Researcher: What is the target?

Modeller: A CAP domain-containing protein from Paracoccaceae, paired here with a 68-residue minibinder. All structures and binding effects are computed estimates, and none has been tested experimentally.

Researcher: The target sequence is MKKTPSARTKSRLATATLFLAALSACAPAPKPKPTPPAPPPIVGSTPGHCSVPADIDIFREKLLAGINAERVKKDLSPLSVSPKLEQIAQQQACDDAVQGIYSHTGLDGSSYADRLKRIGYPTKGAHENTGMGAPAEGNDTVKTIVGFWMLSIYHRNNMLDPKITQAGIGRAHGSNGNDFWVVDFGRP

The binder starts as MSELEQLIKESLETLQRLFANNPEARRRIEKIVKKFQAKLDAGGNDPEKLEAIKQELLALMMSYFGFA

Predicted complex (target, then binder):
């Protein structure tokens, strides 16, 4: 019968406190949005600073063949190699190996779009798949990569995009017992 | 057999080969494969159950493999 007045007073004090905090947060923050920075230079990994598998050319050939087998099953054209995409895929694989994590971000903070622009690859569509795992004997690593990317709808869609015409592949040994791989897809 | 069921089975076979030379990992993987095979035997003809099996396998694989 007499419970209402005390609860309303506390509720209004809490509301006023939140309102003052919101005003404080709004006042100081928005000015330092910088202009977009200049694209970062390609810094960090170079071919000589990471461990690349001795069989890298065989790995690249087999992984591309595995991706193209899935494309042909879907009546899509096979992808061809782009030397430019291969170069930036290998750089990103090296950067991932140095960091010990799979990533779409280079050691220099670059995105895939930044790396495409830097290498002079004019693109009408682009995707990047990354990953890591313990090295396997023989061809099992390629089968693992293709199989898991086919199960993952996001990675599957990148591999099976009918607008993509080229790929480039990189792989590097990491210090944590994992290898890191990158497949860059594009249409010039 | 559906394309999805085939992809799941191939992934399980690949996992077994990948860890065959590490006895502790092999034992763990053998238990996992047995569990997923039983799930496929029980529900592999049901598209909803098969999709759930796929999602469970992907979640497990994210803990062993990273990809983005």
């Amino acid at each position: 019968m007499k419970k209402t007045p005390s609860a309303r007073t506390k509720s209004r004090l809490a509301t006023a406190t939140l309102f003052l905090a919101a005003l404080s947060a709004c006042a100081p923050a928005p000015k330092p949005k910088p202009t977009p920075p200049a694209p970062p230079p390609i810094v960090g990994s170079t071919p000589g600073h990471c461990s690349v598998p001795a069989d890298i050319d065989i790995f690249r050939e087999k992984l591309l063949a595995g991706i193209n087998a899935e494309r042909v099953k879907k009546d899509l054209s096979p992808l061809s190699v782009s030397p430019k995409l291969e170069q930036i895929a290998q750089q990103q694989a090296c950067d991932d190996a140095v960091q010990g994590i799979y990533s779409h971000t280079g050691l220099d903070g670059s995105s895939y779009a930044d790396r495409l622009k830097r290498i002079g690859y004019p693109t009408k569509g682009a995707h990047e798949n990354t990953g890591m795992g313990a090295p396997a004997e023989g061809n099992d690593t390629v089968k693992t990569i293709v199989g898991f990317w086919m199960l993952s709808i996001y990675h599957r869609n990148n591999m099976l995009d009918p607008k993509i015409t080229q790929a480039g592949i990189g792989r590097a040994h990491g210090s944590n017992g994992n290898d890191f791989w990158v497949v860059d897809f594009g249409r010039p | 057999m559906s394309e999805l069921e085939q992809l799941i089975k191939e992934s399980l076979e690949t996992l077994q080969r990948l860890f065959a030379n590490n006895p502790e990992a092999r034992r763990r993987i053998e238990k996992i494969v047995k569990k997923f095979q039983a799930k496929l035997d029980a529900g592999g003809n049901d598209p909803e159950k098969l999709e759930a099996i796929k999602q469970e396998l992907l979640a497990l694989m994210m803990s062993y493999f990273g990809f983005a």

Where is the site?

Modeller: It spans the target's helical stretch from D140 to L151, including the hydrophobic F148, and the neighbouring strand from E128 to G133, with Y102 and H155 nearby. The binder presents helices 1 and 3, a loop and a short terminal strand. Each variant is compared with the template, the best design so far.

Researcher: What do L18R and L58M do to the starting binder?

Modeller: Predicted affinity rises sharply, making this the template. In helix 1, R18 keeps leucine's contact with target A136 and adds a hydrogen bond to the A134 backbone. In helix 3, M58 reaches target F148 and S152 as well as L151. Longer side chains plausibly help at both sites, but the pose also shifts and neither substitution can be credited alone.

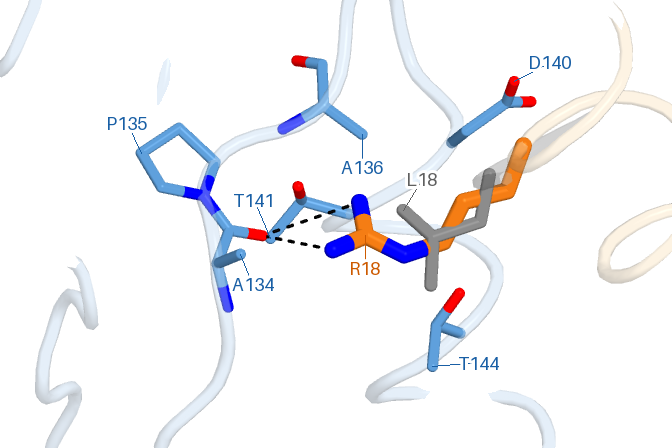
L18R near target A134 and A136, with the old side chain gray, the new one orange and target residues blue. Here and below, any dashes link polar atoms that lie close in one sampled model; the text follows the consensus of the predictions, so the two can differ.

Researcher: And S11Y with M61Q?

Modeller: The pair is predicted to be strongly deleterious. Serine only grazes the target, whereas Y11 lies against its T144, G147, F148 and L151, and the pose moves. Q61 still meets target F148, but with a polar amide. The rigid ring may be hard to accommodate, or the amide may suit that hydrophobic surface poorly.

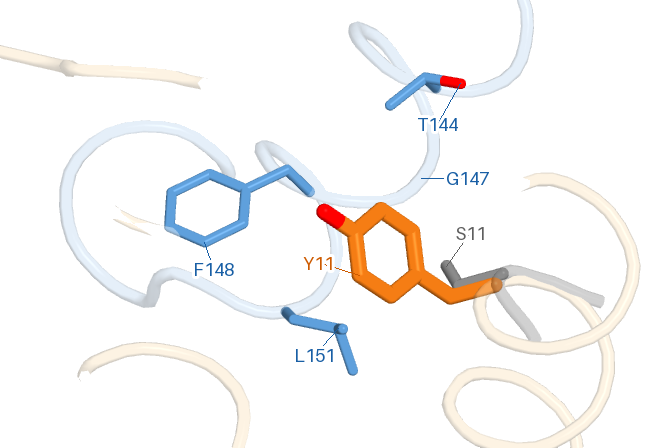
S11Y beside target T144, G147, F148 and L151.

Researcher: What about F65P and A68I?

Modeller: Predicted affinity falls steeply, and no reliable pose emerges. In the template, loop residue F65 rests on target T144, while terminal A68 hydrogen-bonds through its backbone to target T130 and H155. Proline restricts the backbone and isoleucine adds branched bulk, so either might disturb the strand pairing.

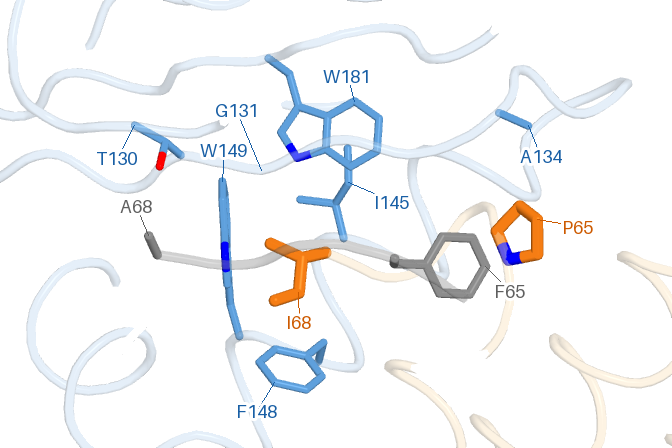
A68I and F65P laid onto the earlier pose, near target T130, A134 and F148.

Researcher: How do S11M and T14V fare?

Modeller: They are predicted to be beneficial, and both enter the template. M11 settles against target T144 and G147. Glycine leaves room on the target helix, which flexible methionine may fill more comfortably than tyrosine. V14 keeps threonine's contacts with target D140 and K143 without the hydroxyl. Binder R18 also gains a hydrogen bond to target T144.

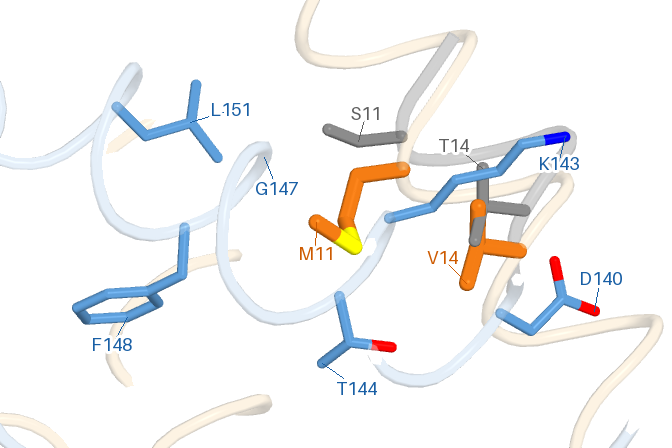
T14V and S11M facing target D140, K143, T144 and G147.

Researcher: What happens with L4F and M58A?

Modeller: Modelled affinity drops a long way. F4 makes fuller contact with target L151 than leucine does, but A58 no longer reaches target F148. The pose shifts, and binder E3 loses its salt bridge to target K74. Shortening residue 58 probably leaves a gap, though F4 may contribute.

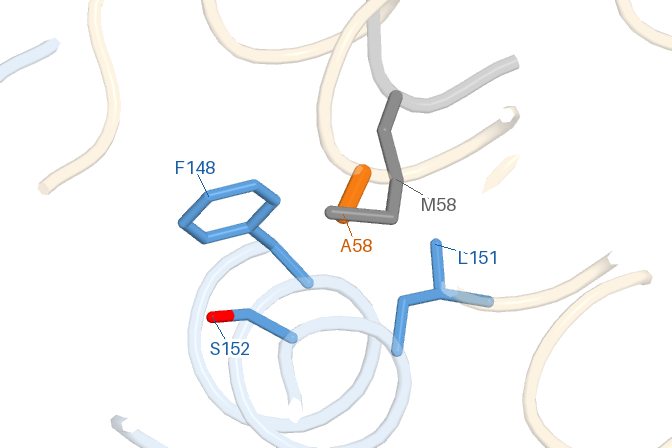
M58A beside target F148, L151 and S152.

Researcher: And N21L with F65L?

Modeller: A large loss of affinity is predicted. Loop residue 21 only brushes target E137 in either form. L65 touches target F148 instead of T144, and binder R18 loses its bond to T144. That suggests leucine is a poor replacement for the flat ring, although the two changes are not separated.

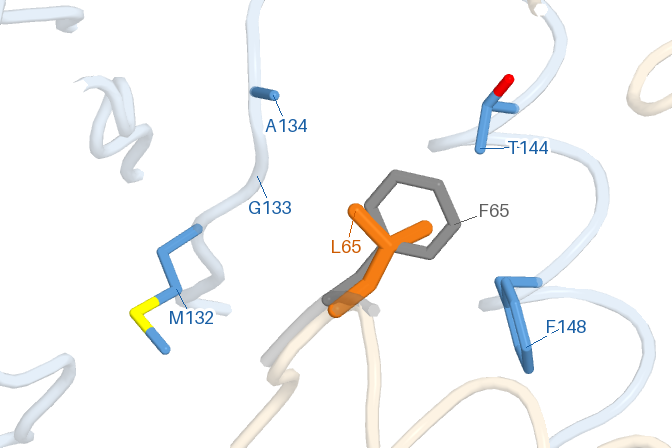
F65L near target G133, T144 and F148.

Researcher: What of R17Y, R18Q and Y64T?

Modeller: Together they are expected to be highly deleterious. Y17 gives up the salt bridge to target D140. Q18 hydrogen-bonds to target N139 and T144 but loses the A134 backbone, and the binder repositions. Neither form of residue 64 has a lasting target contact. Removing two positive charges near an aspartate is a plausible cause.

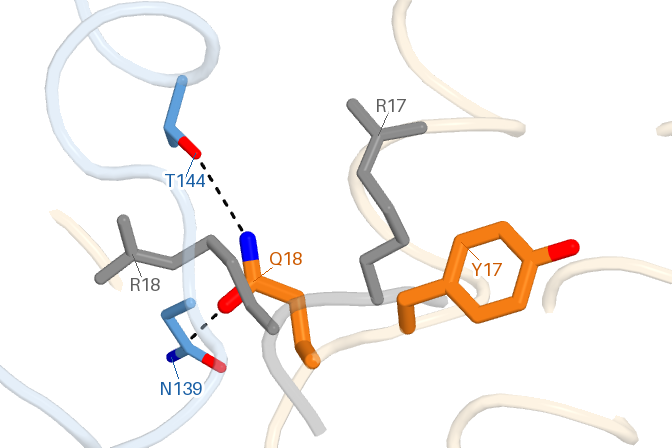
R18Q and R17Y near target N139 and T144, with the old binder laid onto the new pose.

Researcher: How about I8V, I29M and F67K?

Modeller: Predicted affinity falls heavily, leaving no dependable pose. In the template, I8 just skims target L151 and I29, in helix 2, has no consistent target contact. F67, however, sits against target F148 and W149. Putting a charge among those aromatic rings is the likeliest problem.

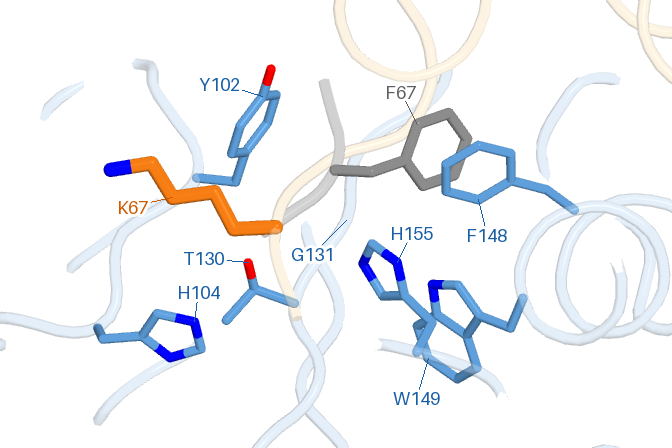
F67K beside target F148, W149 and H155.

Researcher: And R18M with F67W?

Modeller: This variant is predicted to be strongly deleterious. M18 touches target A136, D140 and T144 but cannot make arginine's hydrogen bonds. W67 keeps target F148 and W149 and adds H155, while the pose shifts. The lost bonds or the larger ring could outweigh the added packing.

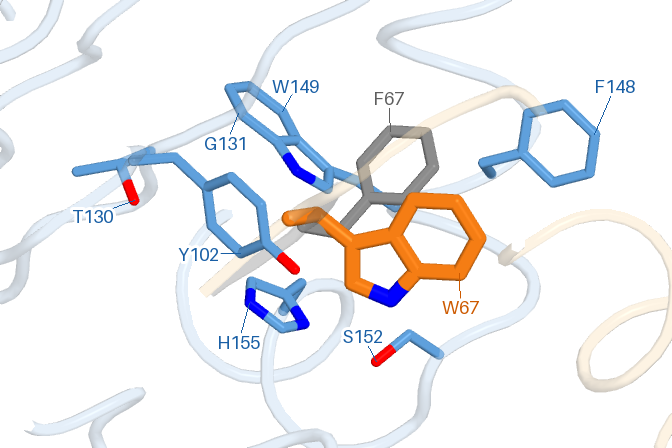
F67W among target F148, W149 and H155.

Researcher: What do M62W and F67Y do?

Modeller: Computed affinity declines sharply. Both residues leave target F148 as the binder shifts: W62 meets target A27, P28, Y102 and M132, and Y67 moves to target G133, T144 and W181. The bulkier pair may not fit the original arrangement.

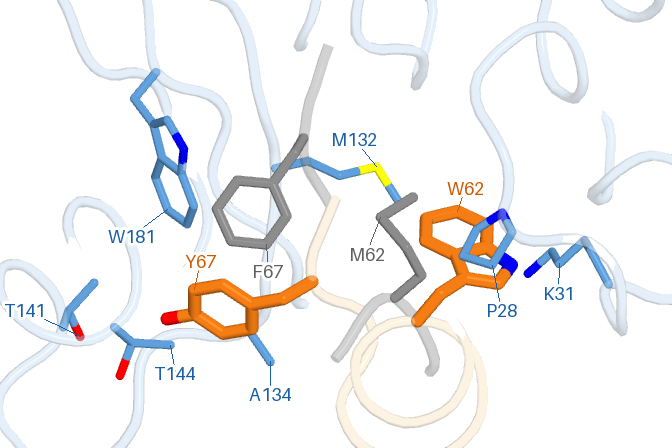
F67Y and M62W near target P28, M132, T144 and W181, with the old binder laid onto the new pose.

Researcher: What about L7Q, K39Y and D41N?

Modeller: Predicted affinity rises, and all three are carried into the template. Q7 only grazes target M150, where leucine packs against it, and residues 39 and 41 in helix 2 have no stable target contact. Elsewhere, binder F65 gains target G133 and binder K54 loses a bond to the target L151 backbone. These contacts do not clearly explain the gain.

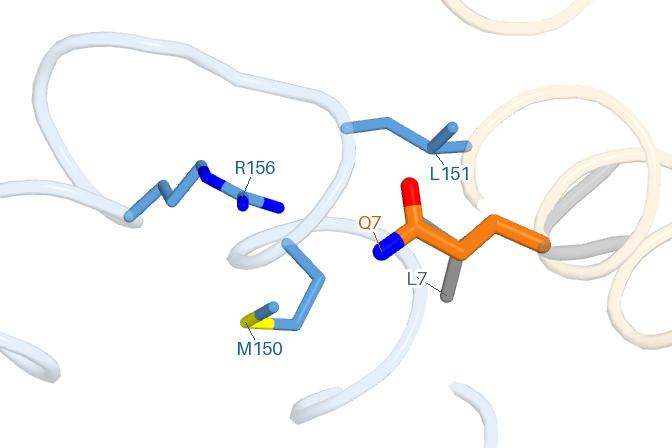
L7Q near target M150, L151 and R156.

Researcher: And N22D, N41E and A68S?

Modeller: The combination is predicted to be neutral, so the template stays. Residues 22 and 41 make no steady contact with the target. S68 preserves alanine's backbone bonds and adds a hydrogen bond to target H104, while the pose shifts and binder F65 loses target G133. A small polar residue seems tolerated at the terminus.

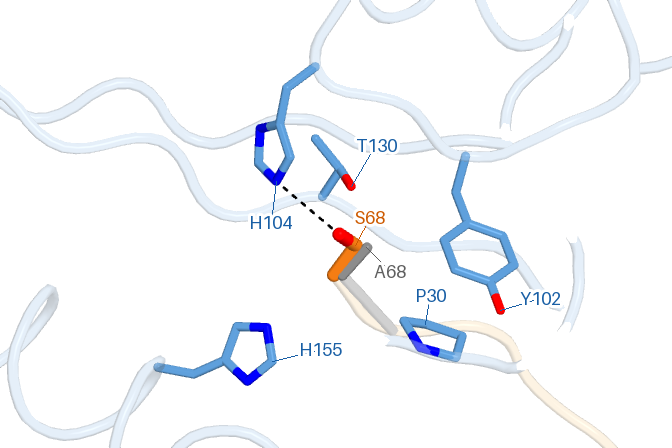
A68S near target Y102, H104, T130 and H155, with the old binder laid onto the new pose.

Researcher: How do L57Q, F67K and A68E fare?

Modeller: They are predicted to be severely deleterious, with no trustworthy pose. In the template, L57 contacts target L151, F67 contacts target F148, and A68 lies against target Y102. All three become polar or charged, probably weakening hydrophobic packing. Both variants containing K67 lack a clear pose, which casts suspicion on it.

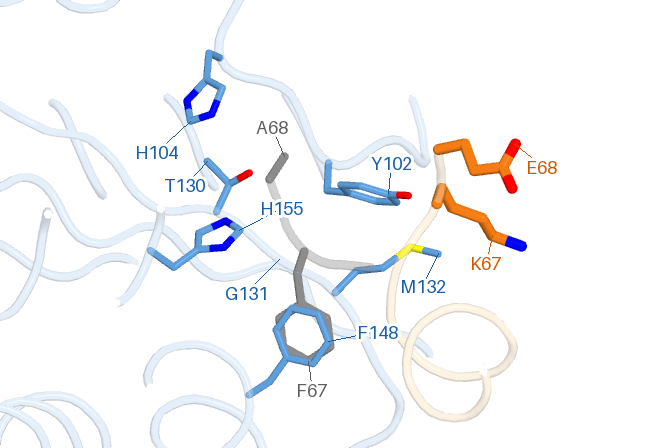
A68E and F67K laid onto the earlier pose, near target Y102, T130 and F148.

Researcher: What happens with L4V, V14A and G66F?

Modeller: Expected affinity falls substantially. V4 loses a faint contact with target L151, and A14 withdraws from target D140 and hardly reaches K143. F66 keeps the backbone bond to target M132 and adds packing against it and Y102. Helix 1 may be left underpacked, or the strand may need glycine's conformational freedom.

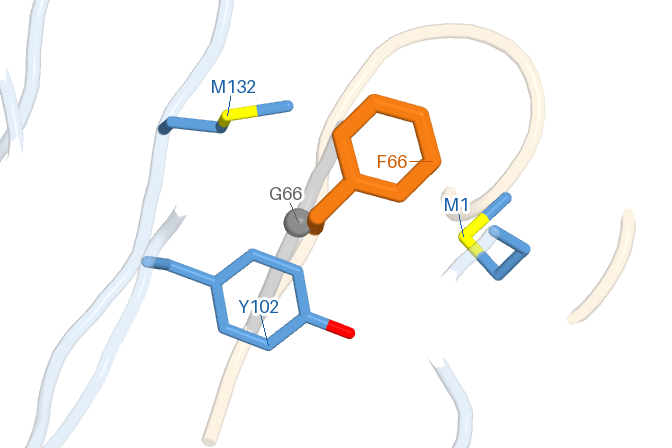
G66F beside target Y102 and M132.

Researcher: And F65N with F67Y?

Modeller: The pair is predicted to be deleterious. N65 trades packing on target G133 and T144 for a hydrogen bond to the target M132 backbone, while Y67 stays on target F148. The new bond may not repay the lost ring, and tyrosine's hydroxyl may carry its own cost.

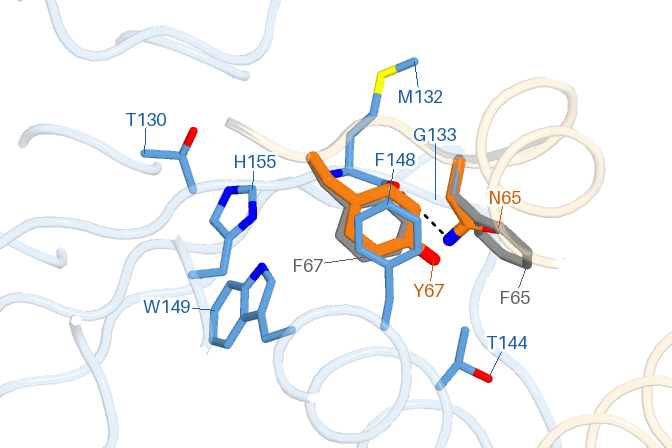
F67Y and F65N near target M132, G133, T144 and F148.

Researcher: What of M62E, F65W and F67Y?

Modeller: Here predicted affinity falls greatly. W65 adds target F148 and W181 to its contacts, and Y67 adds target S152 and H155. But E62 places a carboxylate against target F148, and binder M58 loses that ring. Burying a charge or crowding the patch could explain it.

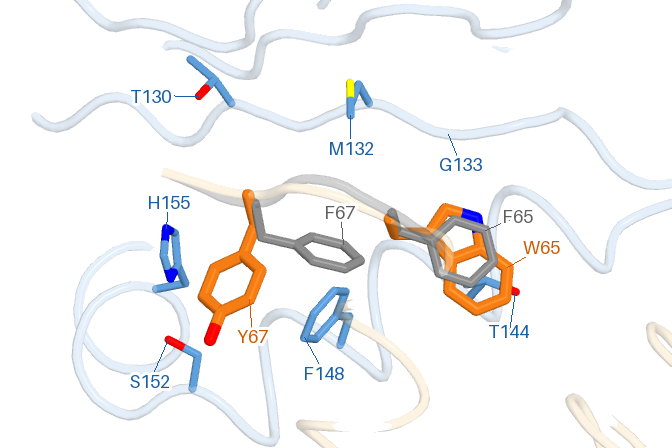
F67Y and F65W near target T144, F148, S152 and H155.

Researcher: How about M11N and R18L?

Modeller: Modelled affinity falls. N11 hydrogen-bonds to the target G147 backbone but loses packing on target T144. L18 forfeits both of arginine's hydrogen bonds and scarcely reaches the target. Both shorter side chains seem to cover the site less well.

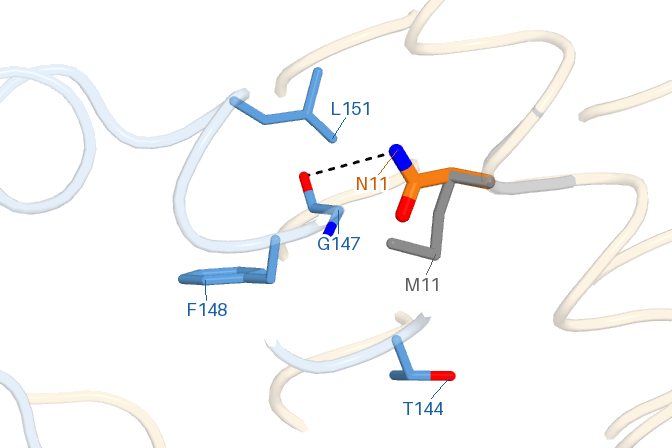
M11N near target T144 and G147, with the old binder laid onto the new pose.

Researcher: And F65L with G66D?

Modeller: The predicted effect is strongly deleterious. L65 retains target G133 and T144, and D66 keeps the backbone bond to target M132 while touching it and Y102. The contacts alone do not explain the fall. A smaller surface at 65, or a charged and less flexible residue at 66, might.

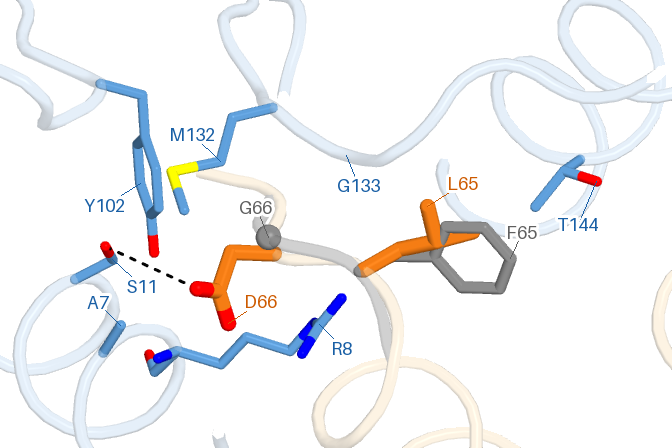
G66D and F65L near target Y102, M132, G133 and T144, with the old binder laid onto the new pose.

Researcher: Which design is best overall?

Modeller: The template carrying L7Q, S11M, T14V, L18R, K39Y, D41N and L58M. Its predicted affinity is far above the starting binder's, and its interface is modelled with confidence.

Its sequence is MSELEQQIKEMLEVLQRRFANNPEARRRIEKIVKKFQAYLNAGGNDPEKLEAIKQELMALMMSYFGFA

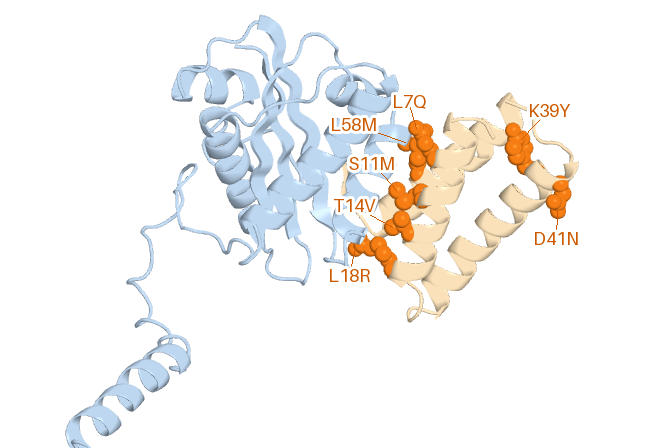
The whole final complex, with the target pale blue, the binder pale orange and side chains that differ from the start as orange spheres.

Researcher: So what does this target want from a binder?

Modeller: The predictions favor hydrophobic cover over target F148 and L151, supplied by binder L57, M58, M61, M62 and F67. Along helix 1, they favor flexible methionine at 11, valine at 14, and arginines at 17 and 18, for a salt bridge to target D140 and hydrogen bonds to target A134 and T144.

At the binder's tail, they favor phenylalanine at 65 and 67, glycine at 66, and alanine or serine at 68, with the backbone paired to target T130 and M132.

They disfavor charged or polar side chains against target F148, larger rings in the tail, and shorter residues at 11, 18 or 58. Extra contacts alone are no guide to predicted affinity. Because the substitutions come in groups, each single-position preference remains an inference.